The starting design is a 121-residue nanobody set against a mostly helical surface of a Salmonella enterica I membrane protein, whose sequence here may be a single domain. All structures and binding effects are computed predictions, and they could be mistaken.

Target: MRLIFQVMTFLNFGVSGNQRDKLRAGIYLLGVEDATEKKLWCGYDLFKTLTLNEIVYVSLKNKTNEELNSRAAELIINKLIEYPCNI

Starting nanobody: EVQLVESGGGTVQPGGSLRLSCEVSGTSVSSAAVGWDRQAPGKQRELVATIYINGLLEYADSVKGRFAISRDKDKNTVYLEMNNLKPEDTAVYYCDVERFDGPGFYYERSWGQGTQVTVSS

Here is the predicted structure of the unmutated complex.
């Protein structure tokens, strides 16, 4: 069975009292950022890691039930591309 | 425990101005991402404005140039100055505070009871 990493799961891992779940969310986010930075968006030179985490989590807080069931990486990328590569 | 008390809502005519206030206790407004959301009847709750920990500001496209968010560290208060108000700005406005620990691993969201803003002629 193949499972997608849903937005709801990503958010729940971030607030988990379990450090392993927090690490999973952090590694997932870093993977999406690293795979796409300098290709789809640019921000590593402008933002520290904590600020990027803030930007992503704030963007996801008001999602609909349909969006909460979608791929976390898709919605994360949709936010990150708001910071274009135009330096 | 984080507590948020919004005030400053009311009824104004189109083109009018309001200033919302959010008094925060239990955390510092300079140690968290702070901001305002709104929800109109039958609509999805939407982000209006955010100040991130590093001071970066973000606004919804629909309010850019009309609204200004700020924070006062000494009073531990977040403000939203709303100018040139339109009927489309009618909503309940919520202050929120989002705390992080390390690289996004601790995420806690708190928000207040909301304050009503009504723009009508």
């Amino acid at each position: 069975m193949r499972l997608i990493f849903q937005v709801m799961t990503f958010l729940n891992f971030g607030v988990s009292g379990n450090q392993r779940d927090k690490l999973r969310a952090g590694i997932y986010l870093l993977g999406v950022e690293d795979a796409t930075e300098k290709k789809l968006w640019c921000g590593y030179d402008l933002f520290k890691t904590l600020t990027l985490n803030e930007i992503v989590y704030v963007s996801l807080k008001n999602k609909t039930n349909e969006e909460l069931n979608s791929r976390a990486a898709e919605l994360i990328i949709n936010k990150l591309i708001e910071y274009p590569c135009n330096i | 425990e984080v507590q948020l008390v919004e005030s400053g809502g009311g009824t104004v005519q189109p083109g009018g101005s309001l200033r919302l206030s959010c008094e925060v206790s239990g955390t510092s407004v300079s140690s968290a991402a702070v901001g305002w959301d709104r929800q109109a009847p039958g609509k999805q709750r939407e982000l209006v404005a955010t100040i991130y920990i590093n001071g970066l500001l973000e606004y919804a496209d629909s309010v850019k140039g009309r609204f200004a968010i700020s924070r006062d560290k000494d009073k531990n208060t977040v403000y939203l100055e709303m100018n040139n108000l339109k009927p489309e700005d009618t909503a309940v406005y919520y202050c929120d505070v989002e705390r992080f620990d390390g690289p996004g691993f601790y995420y806690e969201r708190s928000w207040g009871q909301g304050t009503q803003v009504t723009v009508s002629s």

Residues are numbered sequentially along each chain, without an antibody numbering scheme. The binder's CDR2 loop lies against target E54, I55 and V58, while CDR3 reaches across target Y57 toward G14 and K22. Binder D37, D96 and E98 form salt bridges with target K61. Each candidate is built on the best design so far, the incumbent, and compared with it.

The first candidate is G104T+F105M, in CDR3. G104 only grazes target L50, N53 and Y57, and F105 rests against target K22, L23 and G26. The computed effect on binding is positive, so both changes carry forward. T104 brushes target K22, while M105 meets target G26, L29, N53 and Y57. Flexible methionine may settle more easily between the helices, though either change could be responsible.

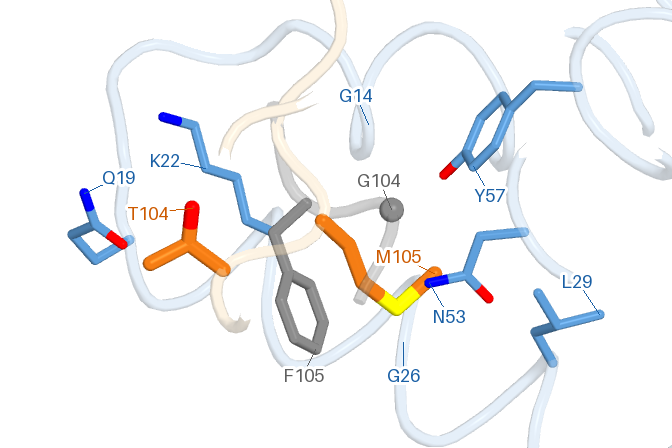
G104T+F105M near target K22, G26, L29, N53 and Y57, with old side chains in gray, new ones in orange and target residues in blue. The close-ups each come from a single predicted structure, whose polar contacts are dashed; the discussion ignores those that don't recur across predictions.

Next comes D96W+D101Q. D96 pairs with target K61, and D101 has no steady partner. The combination is likely to be highly detrimental to binding and is set aside. The binder has no reliable modelled placement, so there are no new contacts to read. Trading a salt bridge for a bulky ring may be costly in this setting, but D101Q could also matter.

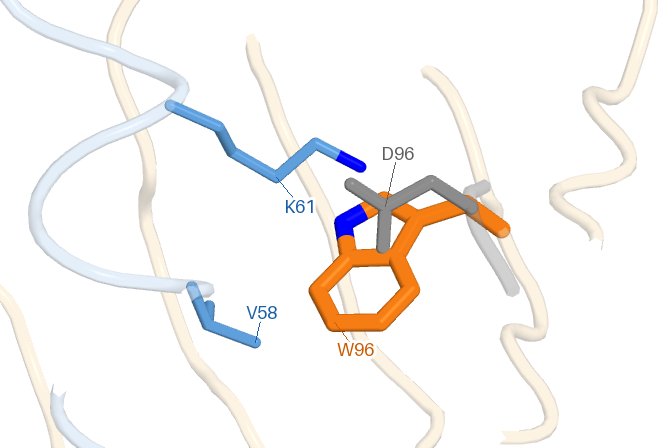
D96W beside target V58 and K61.

I53N+M105F alters CDR2 and restores the original phenylalanine. I53 leans on target E54 and hydrogen-bonds to it through its backbone, while M105 touches target G26, L29, N53 and Y57. Modelled with the target, this variant seems a weaker binder, and the incumbent stays. Its position is uncertain, leaving the cause open.

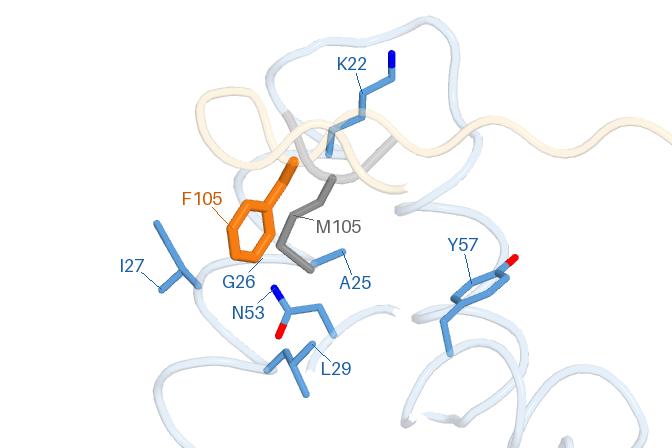
M105F among target K22, A25, G26, L29, N53 and Y57.

D96W+R109H changes both D96, a salt-bridge partner of target K61, and R109, which hydrogen-bonds to that lysine's backbone and to target N62 despite the nearby like charge. Following these changes, the binder is expected to hold on far less tightly, and neither is kept. No dependable pose emerges. Disturbing several polar links at once is a plausible cause.

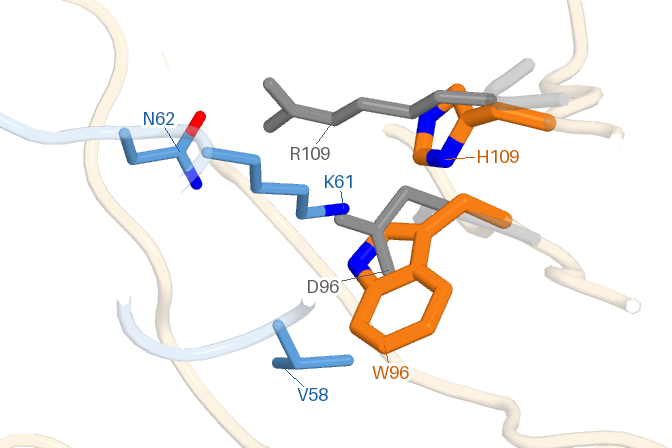
D96W+R109H around target V58, K61 and N62.

I53N is now tried alone, replacing the isoleucine that lies against target E54. For this binder, the change is predicted to hinder binding, and it is left out. The model cannot place the nanobody with confidence. Perhaps, with CDR3 as it stands, a polar amide cannot make up for the lost nonpolar surface.

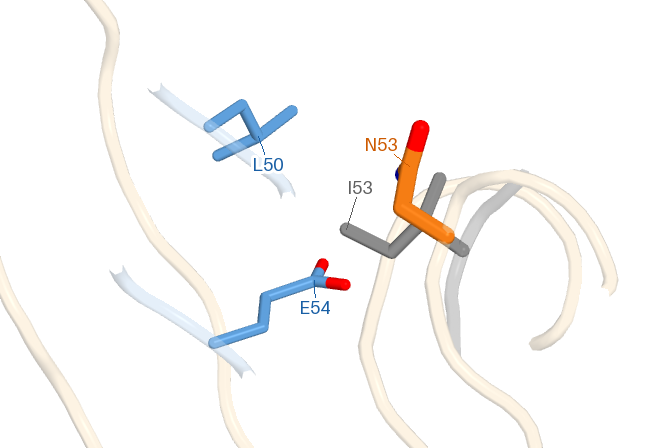
I53N beside target L50 and E54.

In E98A+M105F, the departing glutamate touches target V58 and pairs with K61, and the methionine sits by target G26, L29, N53 and Y57. This variant is a keeper, predicted to bind much better. A98 meets target Y57, and F105 now nestles among target F10, G14, A25, L29, N53, V56 and Y57, a more hydrophobic setting than it had at the start. Elsewhere, binder A33 gains contact with target E54, and binder N54 with target T51. A smaller residue at 98 may let the ring seat deeper, although the pair shares the credit.

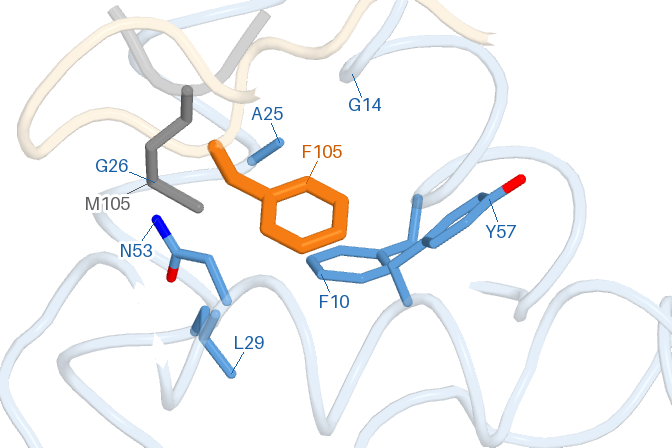
M105F among target F10, G14, A25, L29, N53 and Y57.

Y52R+Y106E swaps two aromatic rings for charges. Y52 covers target E54, I55 and V58, and Y106 lies against target V15 and K22. The computed result is strongly negative for binding, so the incumbent stands. Opposite charges are available nearby, yet no trustworthy pose appears. These sites may suit charged groups poorly, since burying a charge means stripping away its water.

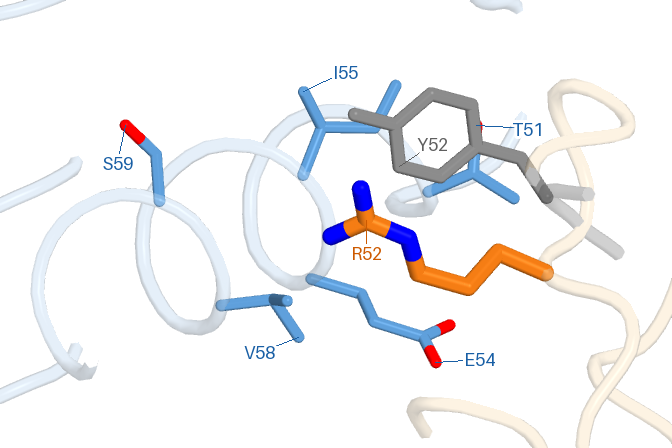
Y52R near target T51, E54, I55 and V58.

Y52F+I53L is a conservative pair. It removes the hydroxyl from the ring over target E54, I55 and V58, and reshapes the side chain touching target L50 and E54. It is likely detrimental to binding and is not adopted. F52 keeps the same neighbors. L53 retains the backbone hydrogen bond but no longer nestles against target E54, and binder Y106 loses target V15. A looser fit may explain the decline.

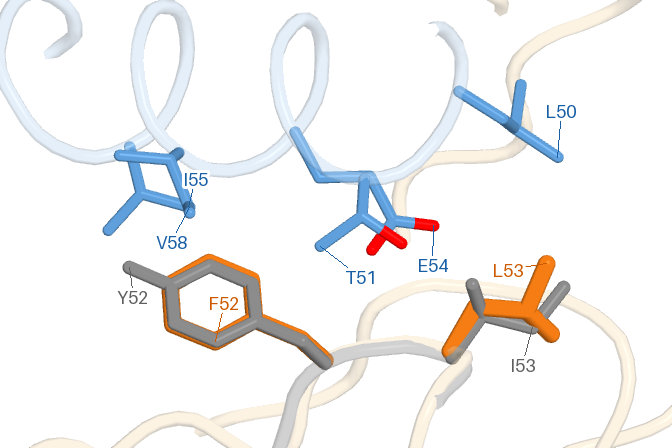
Y52F+I53L against target L50, E54, I55 and V58.

Y52E+R109K puts an acid in place of that same tyrosine and shortens R109, which now lies against target Y57 and hydrogen-bonds to it. In the model, this appears to be a far weaker binder, and it goes no further. Its placement is unresolved. Glutamate could be repelled by target E54 and would cover I55 and V58 poorly, though the lysine may contribute too.

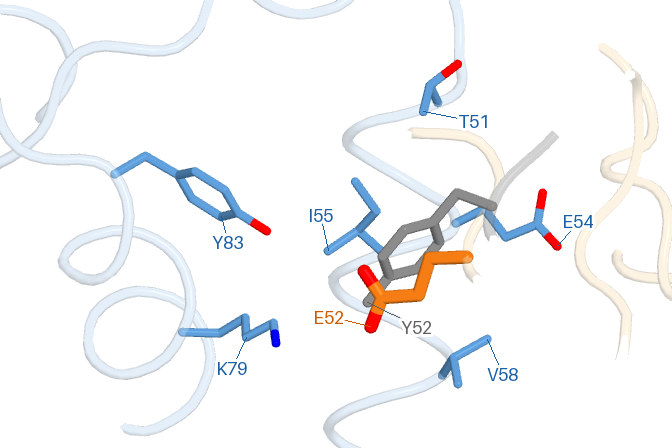
Y52E near target E54, I55, V58 and K79.

P103K+R109Q replaces a proline that just skims target T49 and N53, along with the arginine on target Y57. With these changes the binder is expected to attach less tightly, so the incumbent remains. Q109 preserves both kinds of contact with Y57, K103 finds no steady partner, and binder N54 loses target T51. Proline's rigidity may have helped shape the loop.

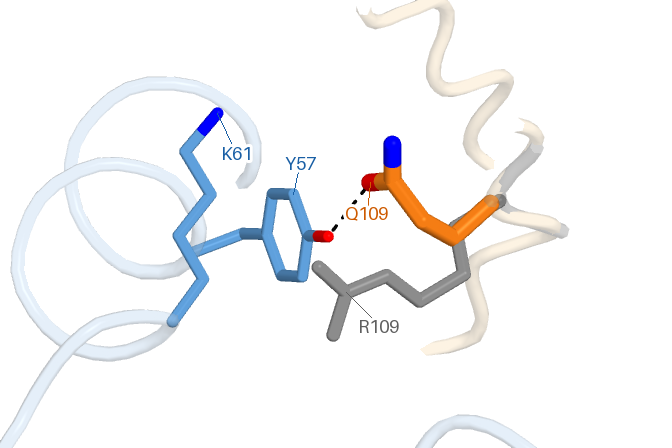
R109Q beside target Y57 and K61.

F100L+Y106F changes the ring spanning target L50, N53, E54 and Y57, and the tyrosine by target V15 and K22. The prediction is that this badly hinders binding, and both are discarded. L100 reaches only target L50, while F106 shifts to target F10, K22 and A25. The shrunken footprint at 100 is a reasonable suspect, though it is not isolated here.

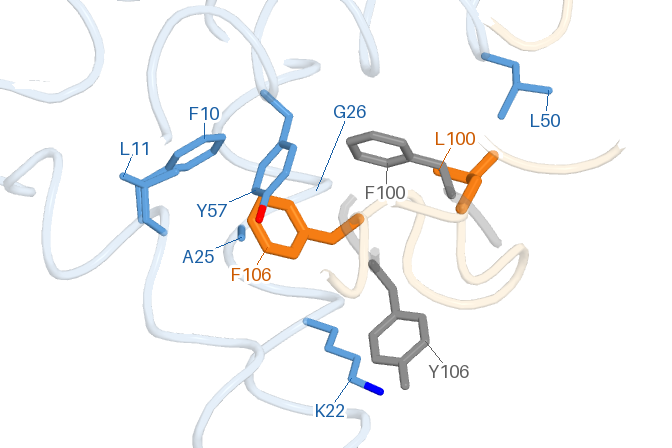
F100L+Y106F near target F10, K22, A25, L50 and Y57.

I53N returns on the current incumbent, where isoleucine touches target L50 and E54 and makes its backbone hydrogen bond to E54. This time it is a keeper, with better predicted binding. The asparagine preserves those contacts and adds side-chain hydrogen bonds to target T51 and E54. Binder G102 also gains a backbone hydrogen bond to target N53. Since the same change lost before E98A+M105F, the remodelled CDR3 probably positions the amide where it can find partners.

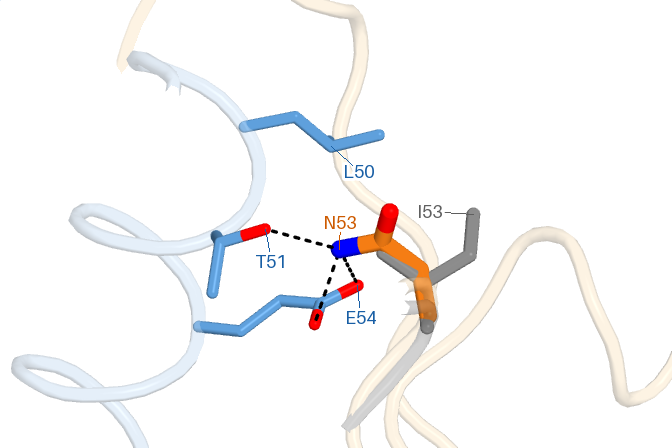
I53N beside target L50, T51 and E54.

N53I+N54L makes this stretch of CDR2 hydrophobic. Binder N53 hydrogen-bonds to target T51 and E54, and binder N54 rests on T51. The computed effect on binding is negative, and both asparagines stay. I53 lacks the side-chain hydrogen bonds, L54 turns to target K48, and binder A33 loses its hold on target E54. This patch seems to favor polar partners in the present arrangement.

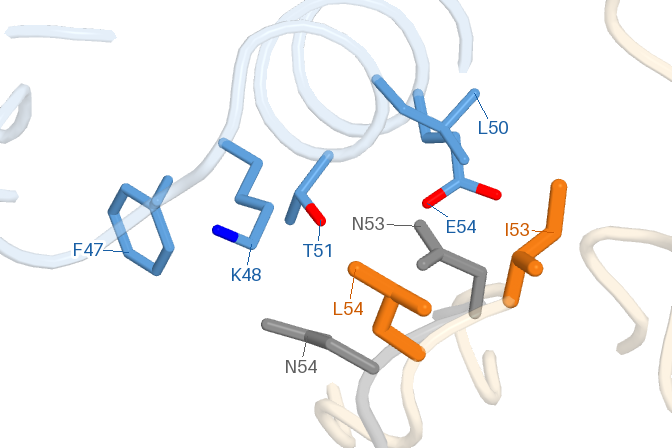
N53I+N54L near target K48, L50, T51 and E54.

F100Y adds a hydroxyl to the ring lying against target N53, E54 and Y57. It is likely to be very damaging to binding and is rejected. Y100 touches target L50 and hydrogen-bonds to the backbone of target N53, but leaves Y57. Binder G102 and T104 both lose their backbone hydrogen bonds to that asparagine. The hydroxyl apparently gains its bond by disturbing the surrounding loop.

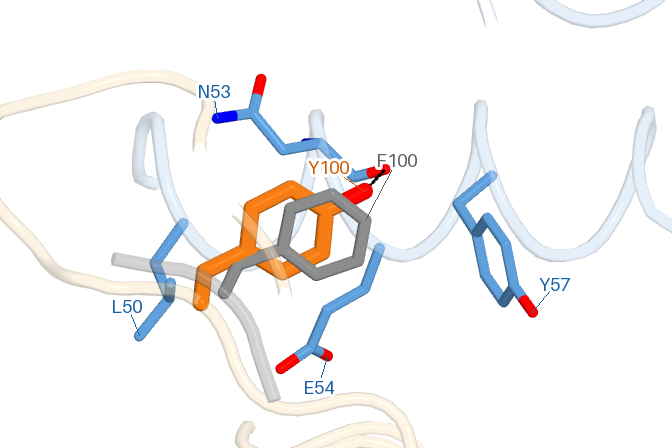
F100Y among target L50, N53, E54 and Y57.

D96W+Y106G gives up the aspartate paired with target K61 and the ring against target V15 and K22. The modelled complex suggests a stronger binder, and this becomes the incumbent. W96 lies against target V58 and K61. G106 scarcely touches the target, but binder T104 now meets target K22 and L23. Tryptophan lost heavily in earlier pairings, so its value may depend on the intervening changes or on glycine letting the loop adjust.

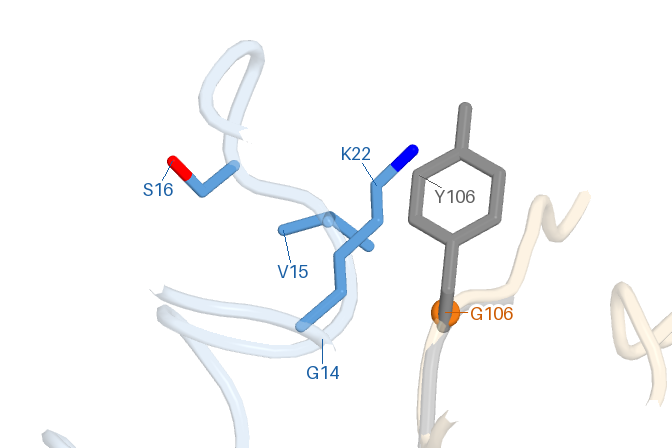
Y106G near target G14, V15 and K22.

A33I+L56P enlarges a CDR1 alanine that touches target E54 and hydrogen-bonds to it through its backbone, and replaces the leucine on target F47. Binding is expected to be far looser afterward, so the incumbent holds. No reliable pose is found. Isoleucine may crowd E54, or proline may distort CDR2.

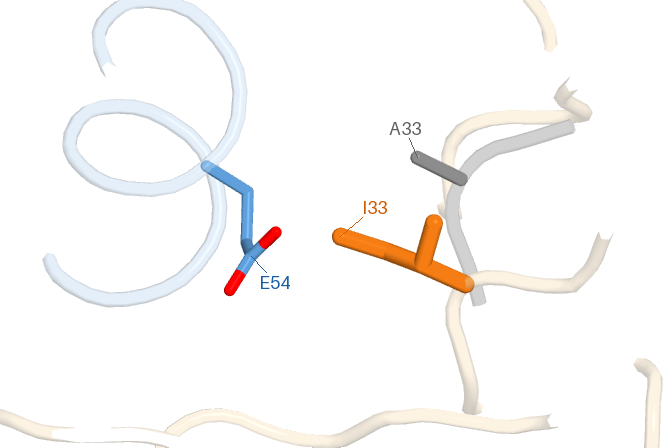
A33I beside target E54.

The best design overall is the D96W+Y106G candidate, which differs from the start by I53N+D96W+E98A+G104T+Y106G. It has a confidently modelled interface and is predicted to bind far better than the original.

Final nanobody: EVQLVESGGGTVQPGGSLRLSCEVSGTSVSSAAVGWDRQAPGKQRELVATIYNNGLLEYADSVKGRFAISRDKDKNTVYLEMNNLKPEDTAVYYCWVARFDGPTFGYERSWGQGTQVTVSS

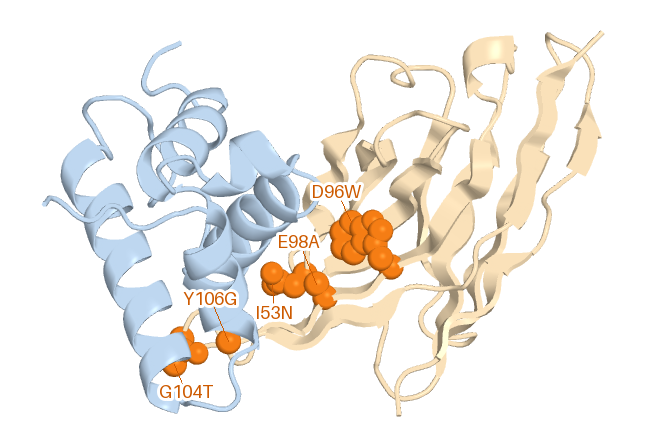
The final complex, with the target in pale blue, the binder in pale orange and side chains that differ from the start as orange spheres.

The predictions favor a binder that covers the target helix running from L50 to K61 with well-fitted rings: Y52 over target I55 and V58, and F100 against target N53, E54 and Y57. Binder F105, accompanied by a small A98, fills the hydrophobic patch around target F10, A25 and L29, while Y107 holds target G14 and V15. Target T51 and E54 suit an asparagine at binder position 53 once CDR3 is remodelled. Target K61 can keep its salt bridge to D37 and accept W96 alongside, at least with A98 and G106 present.

The predictions argue against a hydroxyl at binder position 100. More tentatively, because the changes came in pairs, they disfavor leucine there, charge at 52, replacing R109, and combining bulk at 33 with proline at 56. They also suggest retrying a losing change once its surroundings have shifted.